# Covering a response regulator's helix-and-loop face with an 88-residue minibinder

The target is a response regulator of citrate/malate metabolism from Cytophagales, possibly one domain of the full protein. The surface covered by the binder has two parts. One is a helix presenting Leu13, Leu17, Gln20, Tyr21 and Arg24. The other is a set of loops carrying Glu11, Arg57 to Leu59, Ala82 and Tyr83, and Lys101 to Ser104. The face is therefore greasy in patches, with charges of both signs between them.

Everything here is computed, not measured: structures and outcomes alike are a model's predictions, and the outcomes come from how it scores the interface.

Target sequence: MVLTCGLIEYEPLSVSLMEQYIGRTPGLELVWTCGSAEEAHTHLERYNPDLVFWEVRTLPAAVASILLPIVKYHAGIIVTSAYFPDMIEGLPFRALDYLHKPFSYQQFLRSIDQYRFPPTD

Starting binder, the first template: GKYVPEENIEKIVKEKIAKYAKENYDRLVKIQMKKEGLDEEDGKLYDIQKVLAKAEIMRDNAILKARKGGITAEEFQELFKKAAAELQ

Co-folded model of the target and the binder:
Amino acid sequence: MVLTCGLIEYEPLSVSLMEQYIGRTPGLELVWTCGSAEEAHTHLERYNPDLVFWEVRTLPAAVASILLPIVKYHAGIIVTSAYFPDMIEGLPFRALDYLHKPFSYQQFLRSIDQYRFPPTD
Amino acid sequence: GKYVPEENIEKIVKEKIAKYAKENYDRLVKIQMKKEGLDEEDGKLYDIQKVLAKAEIMRDNAILKARKGGITAEEFQELFKKAAAELQ
């Protein structure tokens, strides 16, 4: 069974690195990418993948309010960030895992392993 | 001192990242083509991430300062120096 994933990454080189990790991983399919939380709102409304790799820096309260109805109970959001988790507040969702940059391919794989594939997803 | 507008902060940091990307993206392509020694090549990818993460934090700090009351060219330069020193 193939997991679908979306990618929210603000830097083009970081997109390329994540695409490399995703492309090396059997059973993952990247279905969209975008460069901002605002753009992600549109993607999540139309196509809510099994996993979302979400780069977090700061999240303005207005953007958090818009996203909350969509992401509040999403079970597959994996945060990526240059910031340590205790520096991030006000996320509109509960993260499945937190990948602090830099992270290895093995750490990336372990985060995906926390996700389960129920038949009725 | 002379103040640096926020759009110039983003432009300058993007230009520096783009230069780094050009030098390191070619290495990333070569790594994918080889397929062997992934642990050593994963170490190189890890190091690239360190550089990008530091640049991102430095840019965010510069933008925050610019928004709160302005950032001078000297203050912006000090943020670059700090980020470079932290890369070990």

In the starting model, the binder's second helix makes the contacts. Asp42 forms a salt bridge with target Arg24, Leu45 lies on Leu17, Gln20 and Tyr21, and Tyr46 covers Pro102 and Phe103. Further along, Ala53 and Ile57 meet Ala82, Glu56 pairs with Arg57, and Asp60 hydrogen-bonds to Tyr83.

## Step 1: Leu45Lys and Arg59Lys

Flagging Leu45Lys with Arg59Lys: predicted to bind far more loosely than the template, which stays. Both positions are on the binder's helix 2. Leu45 rests on target Leu17, Gln20 and Tyr21, while Arg59 forms a salt bridge with Glu11 and sits near Arg57. The model finds no trustworthy placement for the double variant. A likely factor is the charge that Lys45 brings to a greasy contact, though the pair cannot be separated.

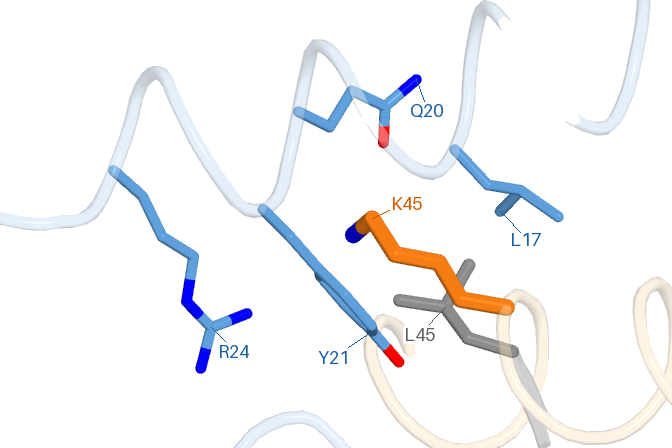
Leu45Lys in close-up, with the old side chain gray, the new one orange and target residues Leu17, Gln20, Tyr21 and Arg24 blue. The close-ups each come from a single predicted structure, whose polar contacts are dashed; the discussion ignores those that don't recur across predictions.

## Step 2: Leu28Met and Ala53Asp

There is reason to expect that Leu28Met plus Ala53Asp makes binding to the target much weaker, so the template is kept. Leu28, on helix 1, has no steady target contact. Ala53, on helix 2, sits against target Ala82. With both substitutions the predicted pose is no longer reliable. Placing a charged acid against an alanine may be the costlier change, but that is an inference from a paired test.

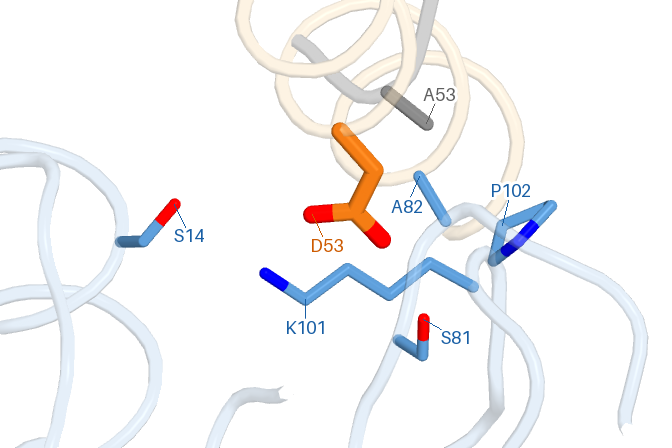
Ala53Asp, laid onto the earlier design's pose, near target residues Ser14, Ser81, Ala82, Lys101 and Pro102.

## Step 3: Lys50Leu and Ala83Phe

If you make Lys50Leu and Ala83Phe in this binder, predicted binding to the target goes up, and the pair enters the template. Position 50 is on helix 2 and touches target Pro102 both before and after. Leucine offers that proline an uncharged, greasy side chain, which may suit it better than lysine. Position 83, on helix 3, has no steady target contact in either form, so its share is unknown.

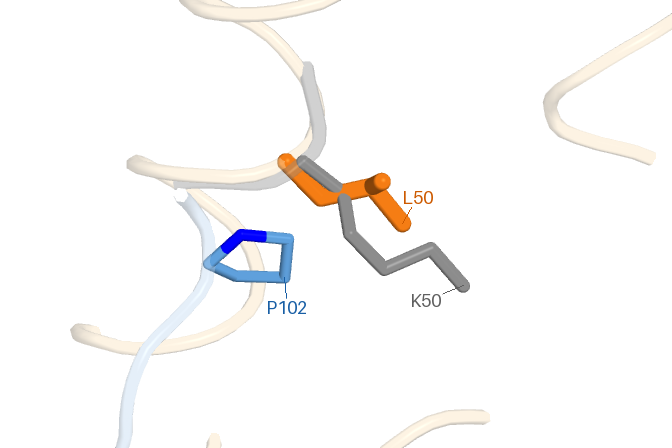
Lys50Leu in close-up beside target residue Pro102.

## Step 4: Leu50Ile and Leu64Met

Leu50Ile with Leu64Met probably impairs binding badly, by the model's estimate, and the template is unchanged. Ile50 still rests on target Pro102, as Leu50 does. Leu64, also on helix 2, lies against target Leu59, and Met64 loses that contact. Gln49 gains one with Phe103. The lost greasy contact may contribute, but it seems a small cause for so large a drop.

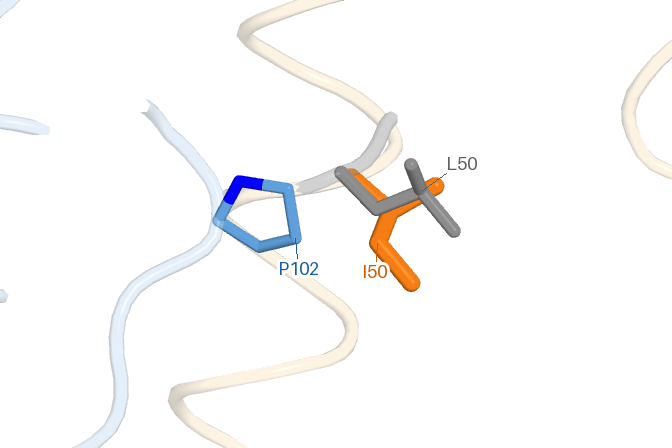
Leu50Ile in close-up beside target residue Pro102.

## Step 5: Val13Thr

Flagging Val13Thr: predicted to bind more tightly than the template, and it is carried forward. This is a single substitution on helix 1, exchanging a greasy side chain for a polar one of similar size. Neither residue has a steady target contact, so the interface does not explain the gain. An effect within the binder itself is possible, but nothing here shows one.

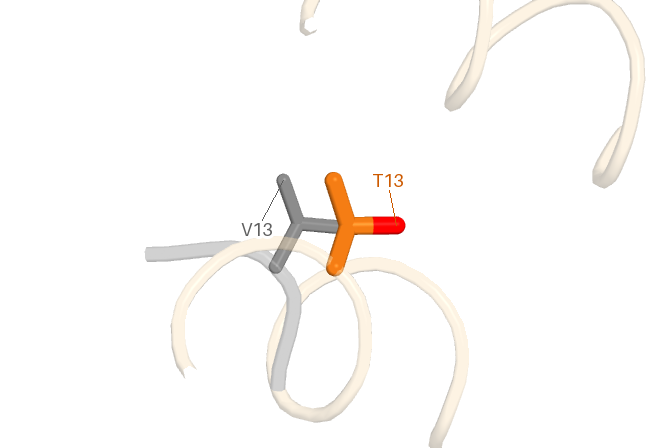
Val13Thr in close-up, with no target residue near enough to be drawn.

## Step 6: Glu56Arg and Arg59Ile

There is reason to expect that Glu56Arg plus Arg59Ile makes binding much weaker; the template remains. Glu56 has a salt bridge with target Arg57, although target Glu55 is also close. Arg56 instead faces Arg57 with the same charge, a plausible source of trouble. Arg59 sits near Arg57 too, and Ile59 has no steady contact. Lys14 gains a salt bridge with Glu11, while Asp60 loses its hydrogen bond to Thr58.

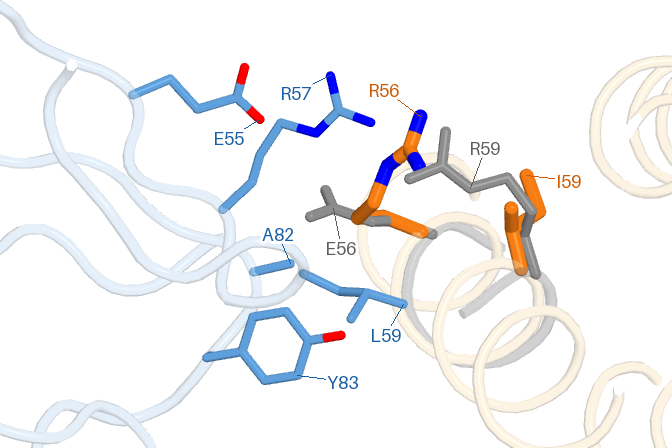
Glu56Arg and Arg59Ile in close-up, with target residues Glu55, Arg57, Leu59, Ala82 and Tyr83.

## Step 7: Ala53Thr and Asp60Trp

If you make Ala53Thr and Asp60Trp in this binder, predicted binding to the target goes down sharply, and neither is kept. In the template, Ala53 meets target Ala82, while Asp60 hydrogen-bonds to Thr58 and Tyr83 and touches Leu59. The double variant has no dependable pose. Swapping a compact acid for a bulky aromatic ring may disturb this spot, though Thr53 could share the blame.

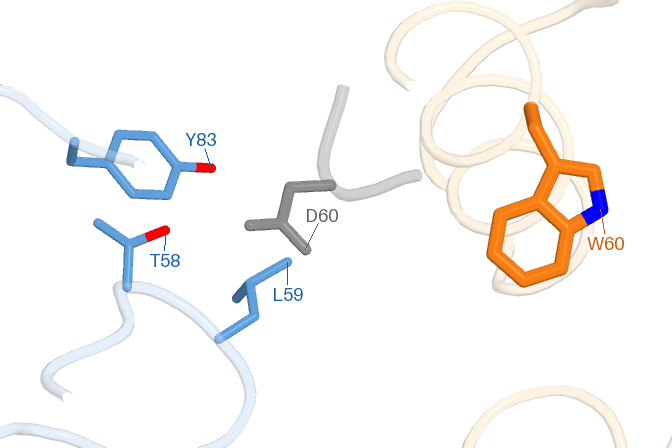
Asp60Trp, laid onto the earlier design's pose, near target residues Thr58, Leu59 and Tyr83.

## Step 8: Ile17Phe

Ile17Phe probably impairs binding severely, in the model's view, so Ile17 stays in the template. The residue is on helix 1 and has no steady target contact before or after. Even so, the whole pose shifts. Binder Glu56 loses its salt bridge with target Arg57, and Asp60 loses its hydrogen bond to Thr58. The larger aromatic side chain may push the binder into a different position.

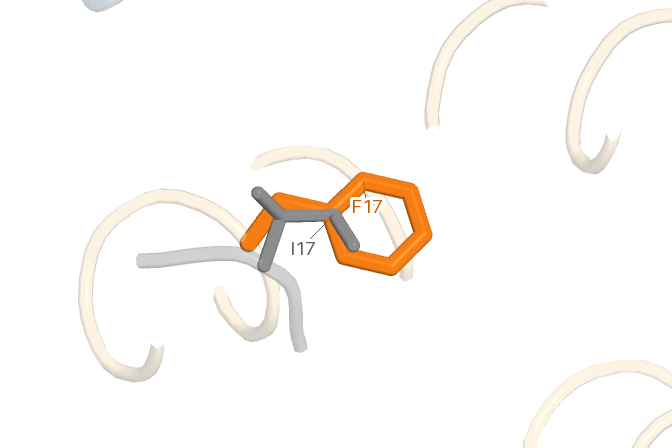
Ile17Phe in close-up, with the old binder laid onto the new pose and no target residue near enough to be drawn.

## Step 9: Gln49Arg and Ala53Phe

Flagging Gln49Arg with Ala53Phe: predicted to bind far more loosely than the template, which stands. Gln49 lies against target Leu17 and Pro102, and its side chain hydrogen-bonds to Tyr21 and to the backbone of Phe103. Ala53 sits on Ala82. No reliable pose emerges for the variant. Both new side chains are much larger, and crowding is a reasonable guess, with the two effects unseparated.

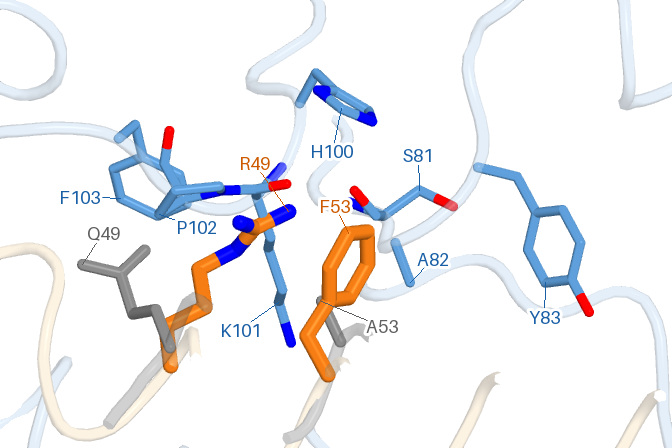
Gln49Arg and Ala53Phe, laid onto the earlier design's pose, near target residues Ser81, Ala82, Tyr83, His100, Lys101, Pro102 and Phe103.

## Step 10: Asp47Leu and Glu56Gln

There is reason to expect that Asp47Leu plus Glu56Gln makes binding to the target stronger, and both join the template. Position 47, on helix 2, has no steady target contact in either form. Gln56 still touches target Arg57 but gives up the salt bridge, along with the repulsion from Glu55. Ala53 gains a contact with Lys101, while several others disappear. The contacts alone do not account for the gain.

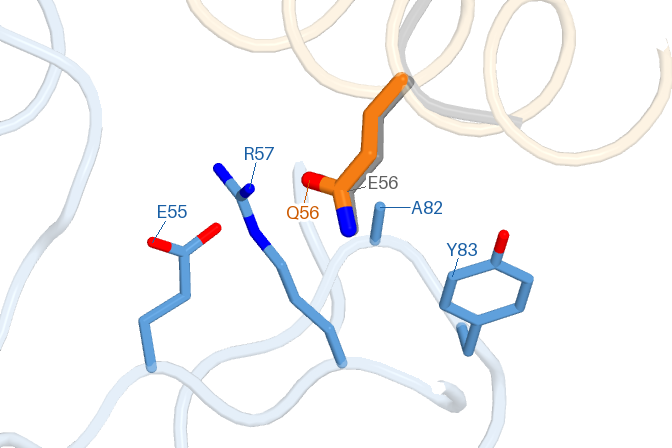
Glu56Gln in close-up, with target residues Glu55, Arg57, Ala82 and Tyr83.

## Step 11: Leu47Asp

If you make Leu47Asp in this binder, predicted binding to the target goes down sharply, so Leu47 is retained. This reverses one half of the previous step while leaving Gln56 in place. It shows that, beside Gln56, the model strongly prefers leucine to aspartate at 47. Neither side chain has a steady target contact, so the interface gives no reason for the preference.

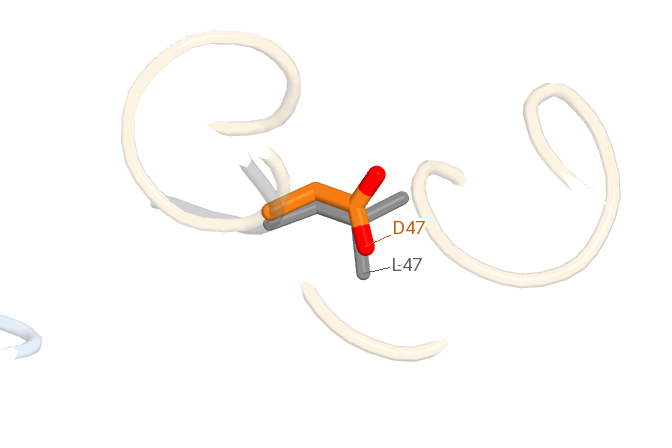
Leu47Asp in close-up, with no target residue near enough to be drawn.

## Step 12: Leu45Met and Leu50Val

Leu45Met with Leu50Val probably impairs binding strongly, according to the prediction, and the template is unchanged. Met45 touches target Leu17, Gln20 and Tyr21, more than Leu45 does here, and Val50 stays on Pro102. Only Gln56's contact with Arg57 is lost. The listed contacts do not explain so large a fall, and the two substitutions cannot be told apart.

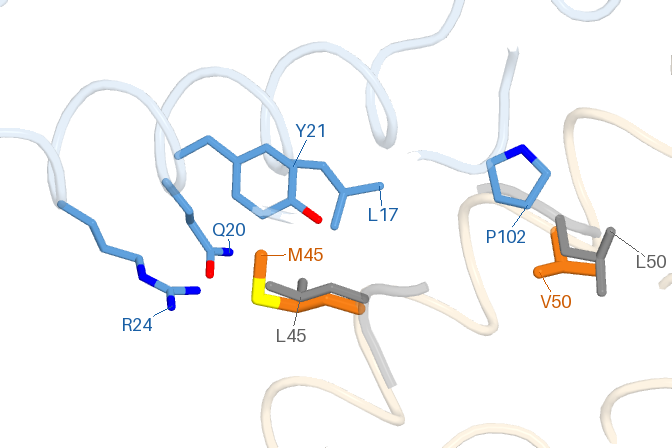
Leu45Met and Leu50Val in close-up, with target residues Leu17, Gln20, Tyr21, Arg24 and Pro102.

## Step 13: Glu15Lys and Ile57Val

Flagging Glu15Lys with Ile57Val: predicted to be about level with the template, which is kept. Position 15, on helix 1, has no steady target contact despite the reversed charge. Val57, on helix 2, covers the same target residues as Ile57, Ala82 and Tyr83. Both are greasy and branched, which may be why the exchange is tolerated.

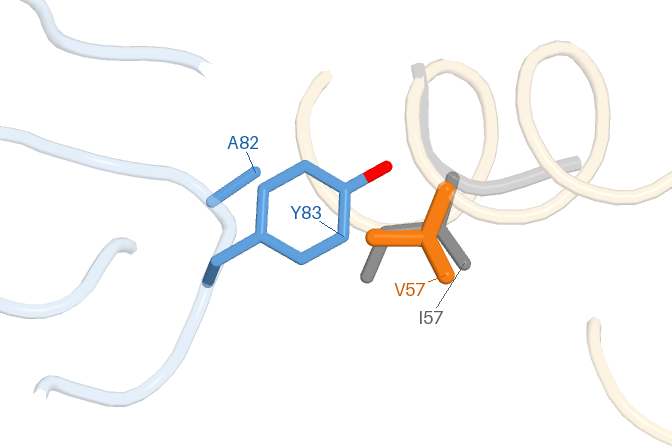
Ile57Val in close-up, with target residues Ala82 and Tyr83.

## Step 14: Tyr46Asp and Gln56Tyr

There is reason to expect that Tyr46Asp plus Gln56Tyr makes binding much weaker, and the template holds. Tyr46 covers target Pro102, Phe103 and Ser104, whereas Asp46 keeps only a faint touch on Pro102. Tyr56 meets Arg57 and gains Tyr83. Losing the broad aromatic surface at 46 is the likelier problem, although the paired test leaves some doubt.

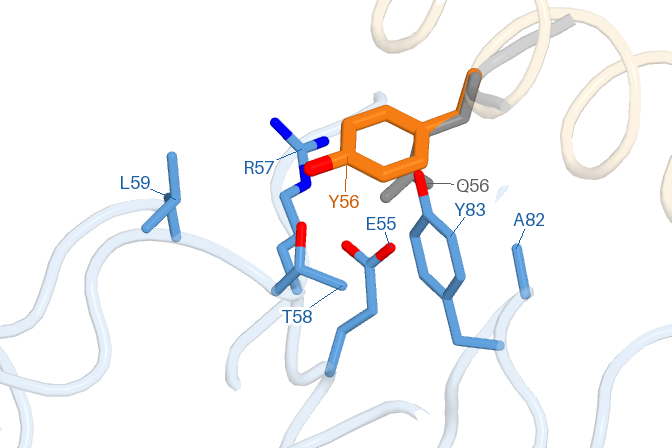
Gln56Tyr in close-up, with target residues Glu55, Arg57, Thr58, Leu59, Ala82 and Tyr83.

## Step 15: Leu45Glu

If you make Leu45Glu in this binder, predicted binding to the target goes down, and Leu45 remains. Glu45 still touches target Leu17 and gains a hydrogen bond to Gln20 and a salt bridge with Arg24. Meanwhile Asp42 loses its own salt bridge with Arg24, and Tyr46 its contact with Phe103. The new charge seems to replace an existing interaction rather than add to it.

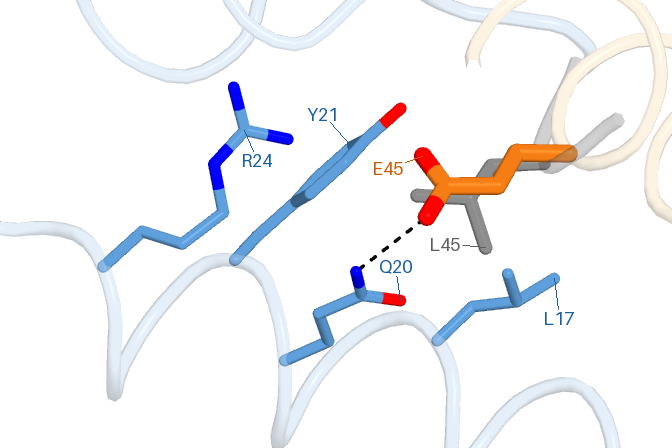
Leu45Glu in close-up, with target residues Leu17, Gln20, Tyr21 and Arg24.

## Step 16: Ile17Phe and Gln56Val

Ile17Phe with Gln56Val probably improves binding, the model suggests, and both enter the template. Phe17 again has no steady target contact. Val56 leaves Arg57 and rests on Ala82, a greasy match. On helix 1, Glu10 now forms a salt bridge with Arg57, and Lys14 one with Glu11. Ile17Phe alone fares badly in an earlier template, so its effect appears to depend on the surrounding residues.

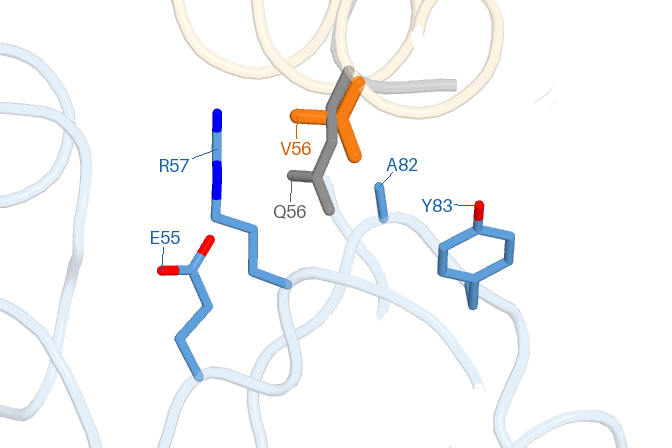
Gln56Val in close-up, with target residues Glu55, Arg57, Ala82 and Tyr83.

## Step 17: Ala53Leu and Asp60Ser

Flagging Ala53Leu with Asp60Ser: predicted to bind far more loosely than the template, which is unchanged. Leu53 keeps its contact with target Ala82 but loses Lys101. Ser60 has no steady contact, whereas Asp60 hydrogen-bonds to Thr58 and Tyr83. Losing those hydrogen bonds is a plausible cost, but the bulkier residue at 53 may matter as well.

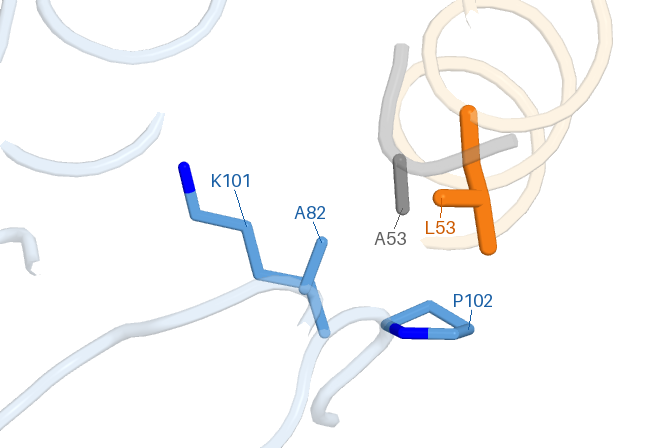
Ala53Leu in close-up, with target residues Ala82, Lys101 and Pro102.

## The best design and what this target wants

The best design is the template left by step 16. It carries Val13Thr, Ile17Phe, Asp47Leu, Lys50Leu, Glu56Val and Ala83Phe, and its predicted binding is far better than the start's.

Best binder: GKYVPEENIEKITKEKFAKYAKENYDRLVKIQMKKEGLDEEDGKLYLIQLVLAKAVIMRDNAILKARKGGITAEEFQELFKKFAAELQ

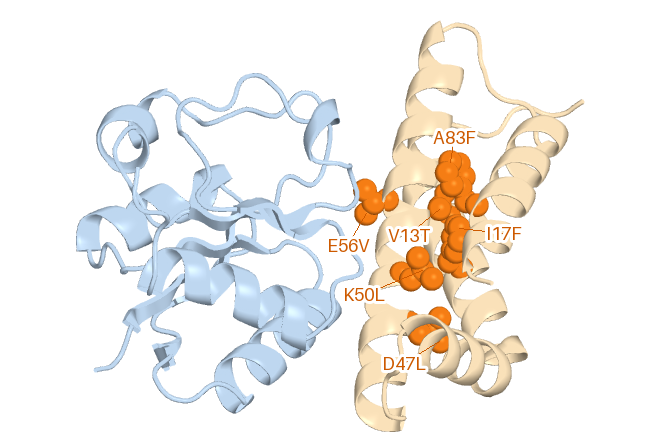
The whole final complex, target pale blue and binder pale orange, with side chains that differ from the start as orange spheres.

The predictions favor a binder whose second helix carries most of the interface. Near target Leu17 they favor an uncharged, greasy side chain at 45: glutamate alone is worse, and lysine fails in a pair. Leucine is the safest choice, since methionine also fails, though alongside Leu50Val. Over the Pro102 loop, keep Tyr46 for its aromatic surface, Gln49 for its hydrogen bonds, and Leu50. Isoleucine and valine at 50 both fare badly, but only in pairs.

Against Ala82, the predictions favor a small Ala53. Aspartate, threonine, phenylalanine and leucine all accompany large losses, each with a partner substitution. Position 57 accepts isoleucine or valine. Position 56 does best with a modest, uncharged side chain: glutamine and then valine appear in improved pairs, arginine and tyrosine in poor ones. Asp60 is worth keeping for its hydrogen bonds to Thr58 and Tyr83, and Arg59 has no successful replacement here, though every test at either position is paired.

Charge helps where it finds an opposite partner, as Asp42 does with target Arg24, and Glu10 and Lys14 do with Arg57 and Glu11. What to avoid is charge on the greasy patches, or bulk where the helix runs close to Ala82. Finally, residues away from the interface still matter: Val13Thr and Leu47Asp each shift the prediction without a steady target contact, and Ile17Phe changes from harmful to acceptable as its surroundings change.